Mutating a nanobody against archaeal translation initiation factor 1A

The target is archaeal translation initiation factor 1A: MVKKPRVPQQTEFKVRLPNRNENEMFALAIQLMGATQIKAQCEDGKERMCRIKGTMKKKVWIRAGDVLIIRLWDWQKDRADIIWRYFGTQSEHLKRNGYLNNLPV

The starting nanobody, numbered sequentially along its chain: QVQLQESGGGLVMTGGSLRLSCAVSGRTSWVRSMAWFRQAPGKEREFVSGMRLSDGSTYSADSVKDRFTISRDKTKNTVYLQMNSLKPEDTAVYYCAADPIILEGFSRVPDDWRYWGQGTQVTVSS

Predicted complex (target, then binder):
């Protein structure tokens, strides 16, 4: 059995991870596309137009280069909602621990 | 991941021309911007010319914009720097750089660029 990479203690880091059963994955914000949409490079290799959900802040909250969690639309898998944005320290933690190897980070 | 390979450097007389090439290999879809930088002996690496691949827009440093042209071959994953009317002060190692995001602003700062080639020497003699 292959063990997962070591993860820091939860008391020091809370790092939300994509729920694969809900069609969530990591993505990199490539370009802001108006007030409610962001073009993203997704970890499955596709580039998708992603919607900023109404519960998230406007584009000023998300910048090009941010690492995201996206959730694919059930009815249209070439589109997605952005459900999470990592802070810089969190994304560096993910990178160091091998979570972002399929993104250009 | 992404590999950049420069070619086309060499020795040229003042007033001459050279064309540099930068071939992109690996995950070429990750490359969304490209640029040329140069570094003369004893100096910091400086921006020369750049291109946003999505729309083909270009930007060049004022010192070279009338003489150097950045271009690309859309079919070959290759970007070029055409250098005309070369001067001794153009002598430098020329580097190709690439980046995976599309910035709202225009960056001439080397640290903002993710991928780098090894460099090719250009020497302009009197």
């Amino acid at each position: 059995m292959v063990k997962k990479p070591r993860v820091p203690q939860q008391t020091e880091f809370k790092v939300r991870l994509p729920n694969r059963n809900e069609n969530e994955m990591f993505a990199l914000a490539i370009q802001l596309m108006g007030a409610t949409q962001i073009k993203a490079q997704c970890e499955d290799g596709k580039e998708r137009m992603c919607r900023i959900k109404g519960t998230m802040k406007k584009k000023v909250w998300i910048r090009a280069g941010d690492v995201l969690i996206i959730r694919l639309w059930d009815w249209q898998k070439d589109r997605a909602d952005i459900i999470w944005r990592y802070f810089g320290t969190q994304s560096e933690h993910l990178k160091r621990n091998g979570y972002l190897n399929n993104l250009p980070v | 991941q992404v590999q950049l390979q420069e070619s086309g450097g060499g020795l040229v007389m003042t007033g001459g021309s050279l064309r540099l090439s930068c071939a992109v290999s690996g995950r070429t879809s990750w490359v969304r911007s490209m640029a040329w930088f140069r570094q003369a002996p004893g100096k910091e690496r400086e921006f020369v010319s750049g291109m946003r691949l999505s729309d083909g827009s270009t930007y060049s440093a004022d010192s070279v914009k009338d003489r150097f042209t950045i271009s690309r071959d859309k079919t070959k994953n290759t970007v070029y720097l055409q250098m005309n009317s070369l001067k001794p002060e153009d002598t430098a190692v020329y580097y190709c750089a690439a980046d995976p995001i599309i910035l709202e602003g225009f960056s001439r700062v080397p640290d903002d660029w993710r991928y780098w080639g090894q460099g090719t020497q250009v020497t302009v003699s009197s």

All structures here are computed, and every effect on binding is a model's judgment of the predicted interface, not a measurement.

The first mutant, P100V/I101G, ranks lower than the starting design. In the binder's CDR3, Pro100 rests against target Pro104, while Ile101 contacts target Ile30 and Ala64. The mutant cannot be docked with confidence. Valine gives up proline's backbone constraint and glycine removes a hydrophobic side chain, so either could be responsible.

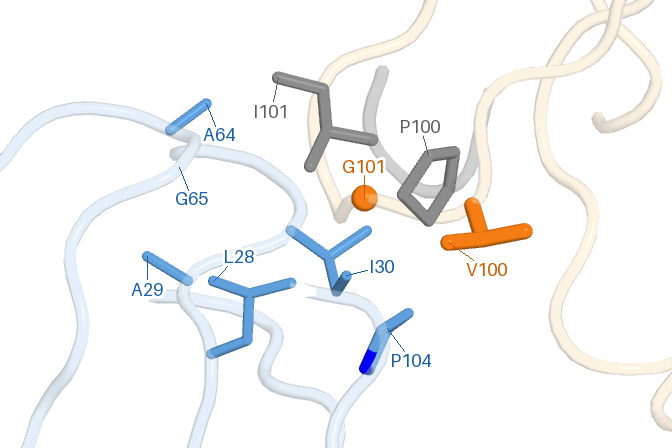
P100V/I101G overlaid on the earlier pose near target Ile30, Ala64 and Pro104, with old side chains gray, new ones orange and target residues blue. In every panel, a dashed line is a polar contact in that particular model; the text goes by what most predictions agree on, which may be fewer bonds.

P100D is expected to hurt, and the starting design remains the incumbent. No reliable pose emerges. Aspartate puts a charge where a nonpolar ring met target Pro104, and it probably loosens the loop as well.

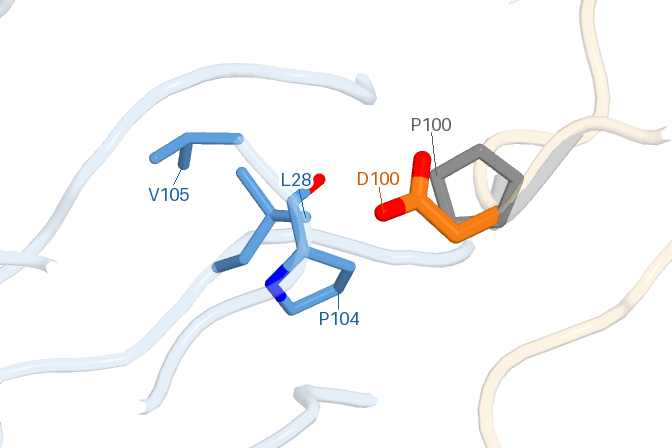
P100D overlaid on the earlier pose, with target Leu28, Pro104 and Val105.

With I101H/R114K, predicted affinity is lower. Histidine brings a polar ring to the nonpolar patch at target Ile30 and Ala64. Lysine replaces the CDR3 arginine that lies against target Val105 and hydrogen-bonds to its backbone. The docking is uncertain, and this pair alone cannot tell us which mutation costs more.

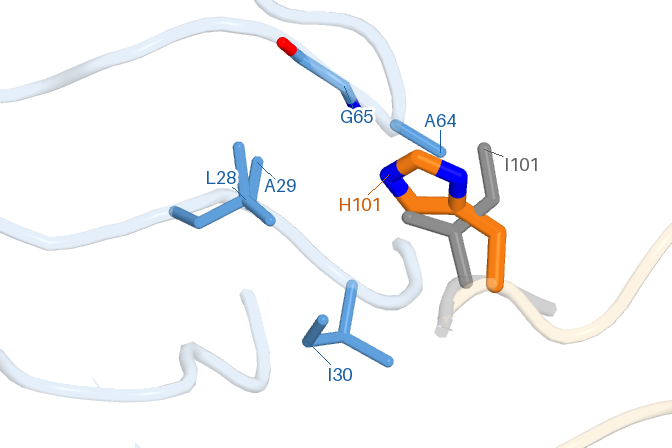
I101H beside target Ile30, Ala64 and Gly65.

R27Y/I101L ranks below the incumbent and has no dependable pose. Binder Arg27, in CDR1, only grazes target Asn101 and Asn102, whereas binder Ile101 is well engaged. Leucine keeps the hydrophobicity there but moves the branch point. A shape mismatch is plausible, though the tyrosine may contribute too.

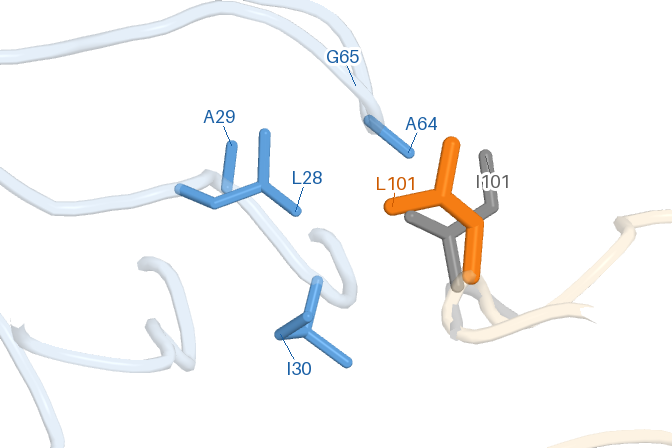
I101L overlaid on the earlier pose, near target Ile30, Ala64 and Gly65.

For R114Q, predicted affinity is lower. Binder Arg114 sits near target Lys95, so removing a like charge might seem attractive, yet the model no longer settles on a complex. Reaching target Val105 may matter more than relieving that repulsion.

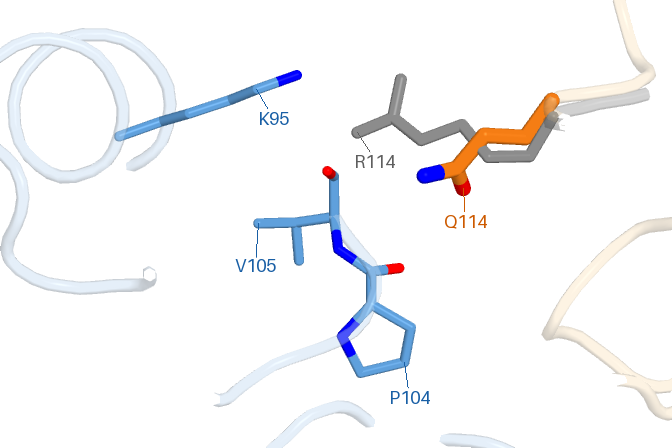
R114Q with target Lys95, Pro104 and Val105.

I101M is expected to hurt. Methionine is nonpolar, but longer and more flexible than the isoleucine that fits against target Ile30 and Ala64. The pose becomes uncertain, suggesting that hydrophobicity alone is not enough here.

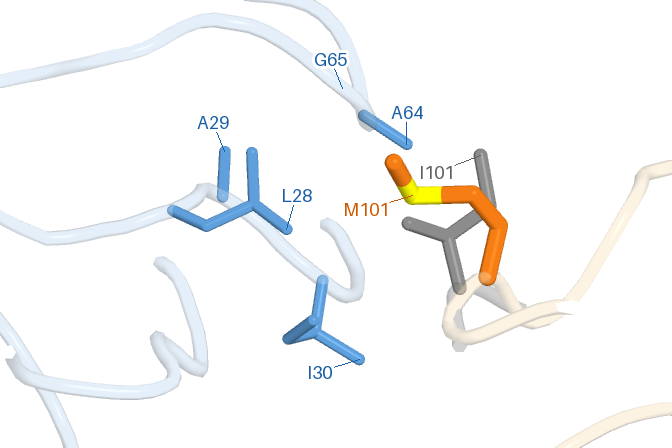
I101M near target Ile30, Ala64 and Gly65.

P100L ranks lower, without a trustworthy pose. Leucine could in principle offer target Pro104 a nonpolar surface, as the binder's proline does. Taken with the aspartate result, this points to proline's compact ring or its hold on the CDR3 backbone as the useful feature.

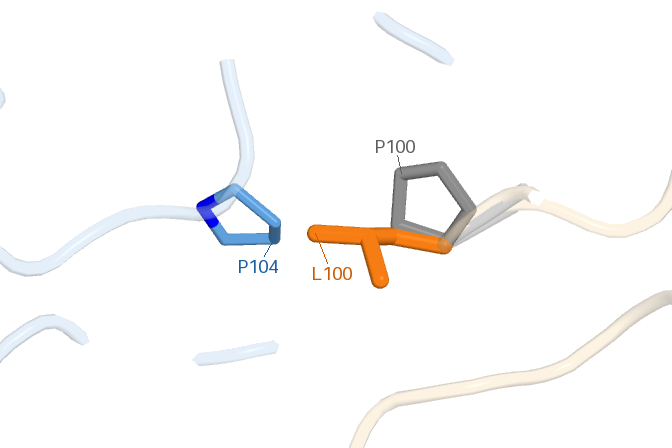
P100L overlaid on the earlier pose beside target Pro104.

Predicted affinity for R114S is lower than the incumbent's, and its placement is unresolved. Serine is probably too short to reproduce arginine's packing and hydrogen bond at target Val105. Like glutamine, it also drops the positive charge.

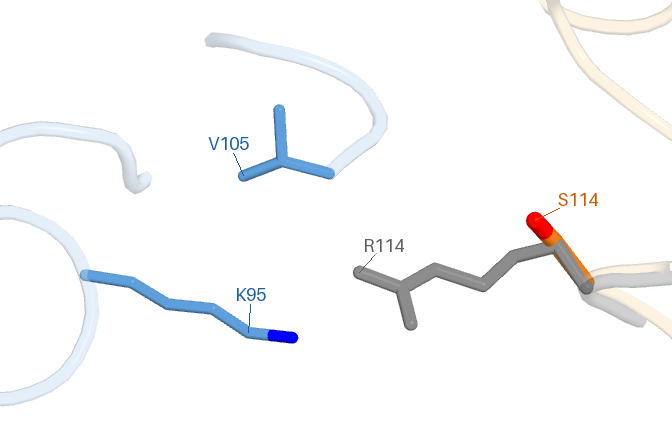
R114S with target Lys95 and Val105.

I102K is expected to hurt. Binder Ile102, in CDR3, forms a main-chain hydrogen bond with target Ile30 and nestles against Ile30 and Gln31, both in a strand. The mutant yields no convincing complex. Beta-branched residues favor an extended backbone, so a flexible, charged lysine may support this pairing less well.

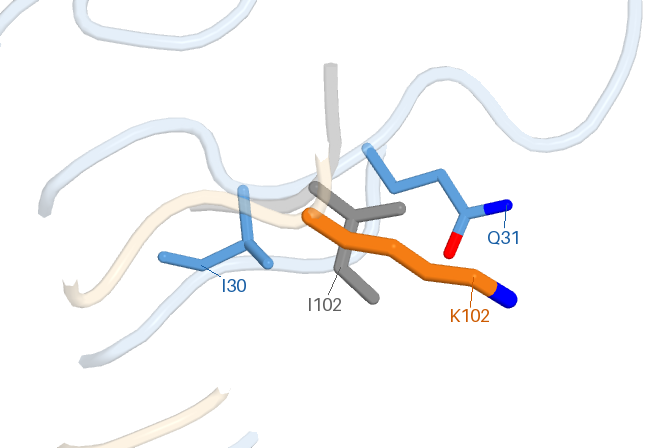
I102K next to target Ile30 and Gln31.

W30I ranks lower. The binder's CDR1 tryptophan spreads across target Asn102, Leu103 and Pro104, in the loop at the end of the target chain. Isoleucine presumably cannot cover as much of that surface, and the model finds no clear docking.

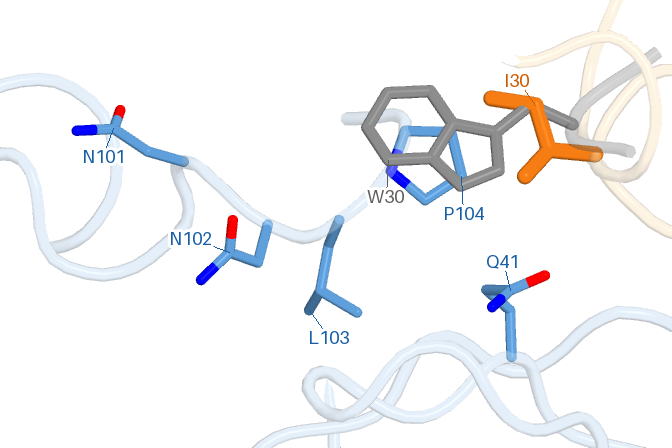
W30I overlaid on the earlier pose, with target Asn102, Leu103 and Pro104.

With W30E, predicted affinity is also lower and the pose uncertain. Glutamate offers a charged group to the largely nonpolar stretch that tryptophan covered. Both replacements are consistent with a need for a broad aromatic face.

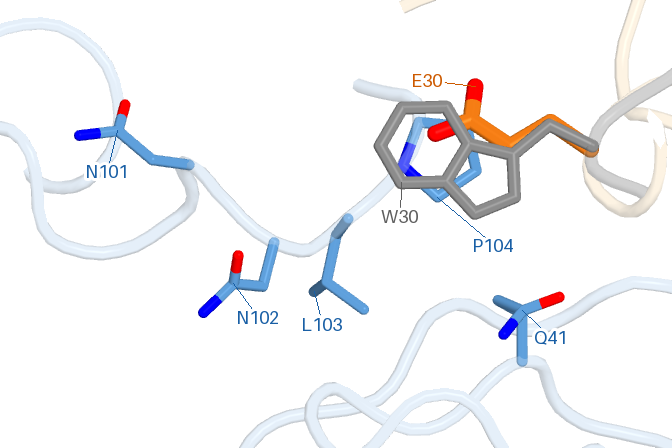
W30E overlaid on the earlier pose, with target Asn102, Leu103 and Pro104.

R32L is expected to hurt. In CDR1, binder Arg32 leans on target Ile30, hydrogen-bonds to Gln41 and forms a salt bridge with Glu47. Leucine might keep the nonpolar contact but cannot supply either polar one, which may be why no reliable pose is found.

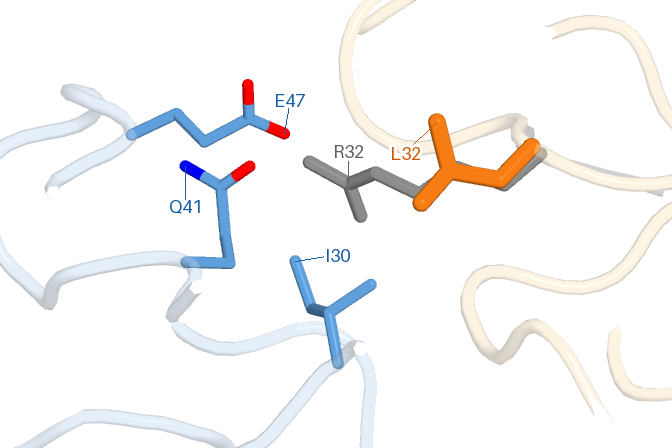
R32L with target Ile30, Gln41 and Glu47.

I102V/R114K ranks higher and becomes the incumbent. Binder Val102 keeps the main-chain hydrogen bond to target Ile30 and the contact with Gln31, although it no longer packs against Ile30. Binder Lys114 reproduces arginine's interactions with target Val105 and remains near Lys95. Nothing new forms, so the contacts do not explain the gain, and neither mutation can be credited alone. Lysine is evidently acceptable in this setting, which makes histidine the likelier problem in I101H/R114K.

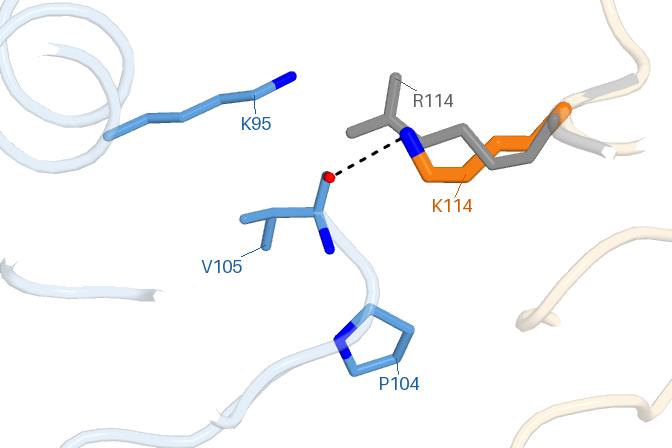
R114K beside target Lys95, Pro104 and Val105.

For R32S/P100L, predicted affinity is far lower than the new incumbent's, with no credible pose. Serine is probably too short to reach target Gln41 and Glu47, and P100L has already ranked lower by itself. The pair disturbs both CDR1 and CDR3, but the share of each is unknown.

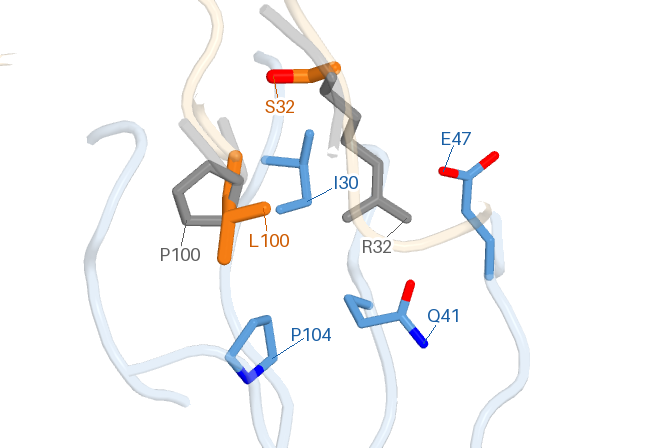
R32S/P100L with target Ile30, Gln41, Glu47 and Pro104.

I101L/V102L ranks lower. It does dock: binder Leu101 still meets target Ile30, trading Ala64 for Gly65. Binder Leu102, however, loses the main-chain hydrogen bond to Ile30 and only brushes Gln31. Replacing adjacent beta-branched residues may pull the loop away from the target strand, though the two effects cannot be separated.

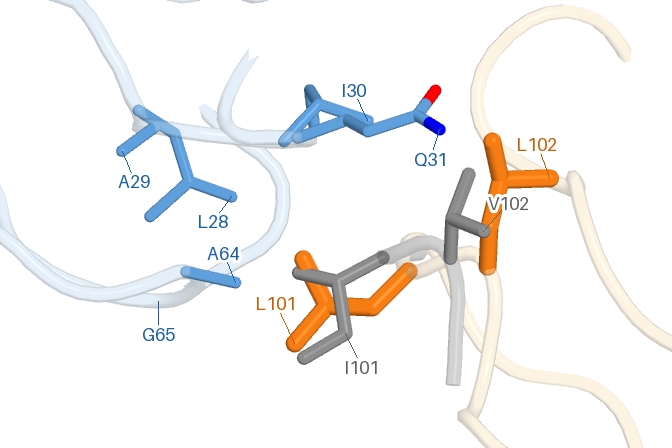
I101L/V102L along target Ile30, Gln31, Ala64 and Gly65.

R32H ranks about level with the incumbent and is not carried forward. Histidine keeps the contact with target Ile30 and hydrogen-bonds to Glu47 in place of the salt bridge. Its bond to target Gln41 is gone, but binder Trp30 now packs against that residue. Given the leucine result, the position seems to need a hydrogen-bond donor that reaches Glu47, not necessarily a full charge.

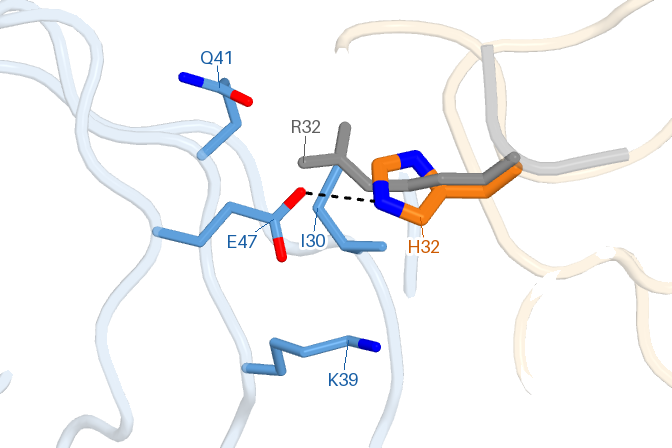
R32H with target Ile30, Lys39, Gln41 and Glu47.

Y115W is expected to help and joins the incumbent. The binder's CDR3 tyrosine makes only glancing contact with target Pro104, whereas tryptophan packs against it. Proline rings pair well with aromatic faces, and the larger indole probably closes the gap.

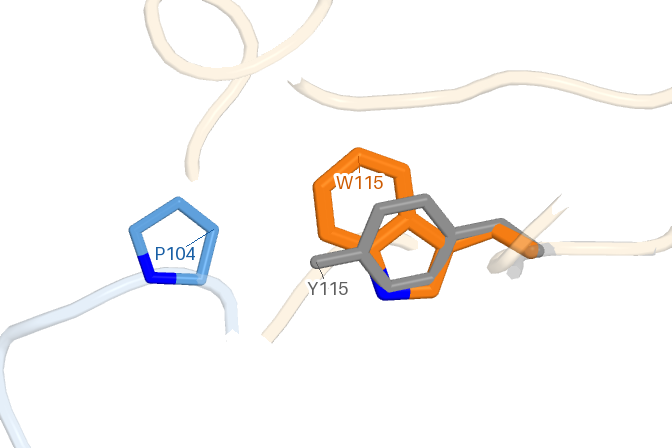
Y115W beside target Pro104.

With D99S, predicted affinity is higher, so this mutation is kept too. Neither aspartate nor serine at this CDR3 position touches the target consistently, leaving the gain unexplained by contacts. An indirect effect on the loop's shape or charge is possible.

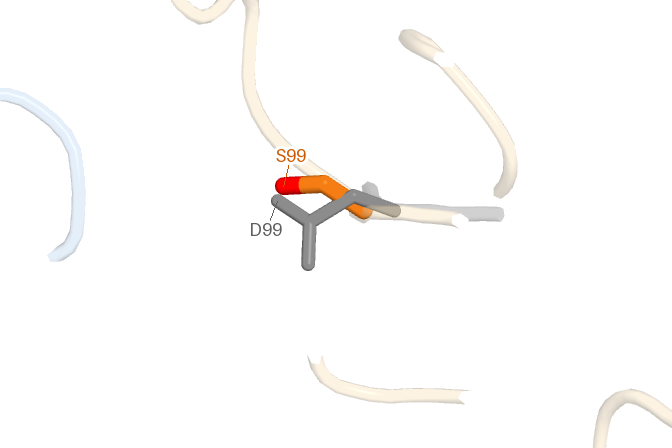
D99S, with no target residue close enough to be drawn.

The best design overall carries D99S/I102V/R114K/Y115W: QVQLQESGGGLVMTGGSLRLSCAVSGRTSWVRSMAWFRQAPGKEREFVSGMRLSDGSTYSADSVKDRFTISRDKTKNTVYLQMNSLKPEDTAVYYCAASPIVLEGFSRVPDDWKWWGQGTQVTVSS

It ranks far higher than the start, although its predicted interface is only moderately confident. Beyond the contacts already described, binder Pro100 reaches target Leu28, Ile101 reaches Gly65, and Lys114 packs against Pro104. Binder Glu104 also hydrogen-bonds to target Gln31.

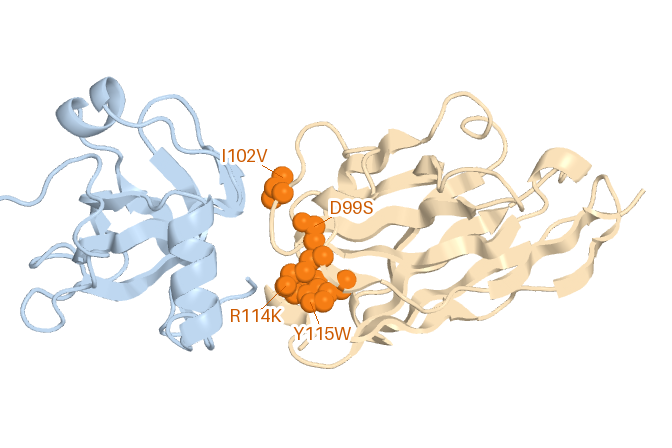
The final complex, with the target pale blue, the binder pale orange and side chains that differ from the start as orange spheres.

For this target, the predictions favor a binder that holds two areas. Around target Ile30, they favor isoleucine at binder position 101 and a beta-branched residue, valine or isoleucine, at 102 that preserves the main-chain hydrogen bond. Binder position 32 suits arginine or histidine, reaching target Glu47. Around target Pro104 and Val105, they favor tryptophans at binder positions 30 and 115, proline at 100, and a long basic side chain at 114, despite nearby target Lys95. Serine is preferred to aspartate at binder position 99, for unclear reasons.

The predictions argue against shrinking the binder's Trp30, replacing its Pro100, putting flexible or charged side chains at 101 and 102, removing the hydrogen-bond donor at 32, or swapping the basic residue at 114 for a shorter, neutral one.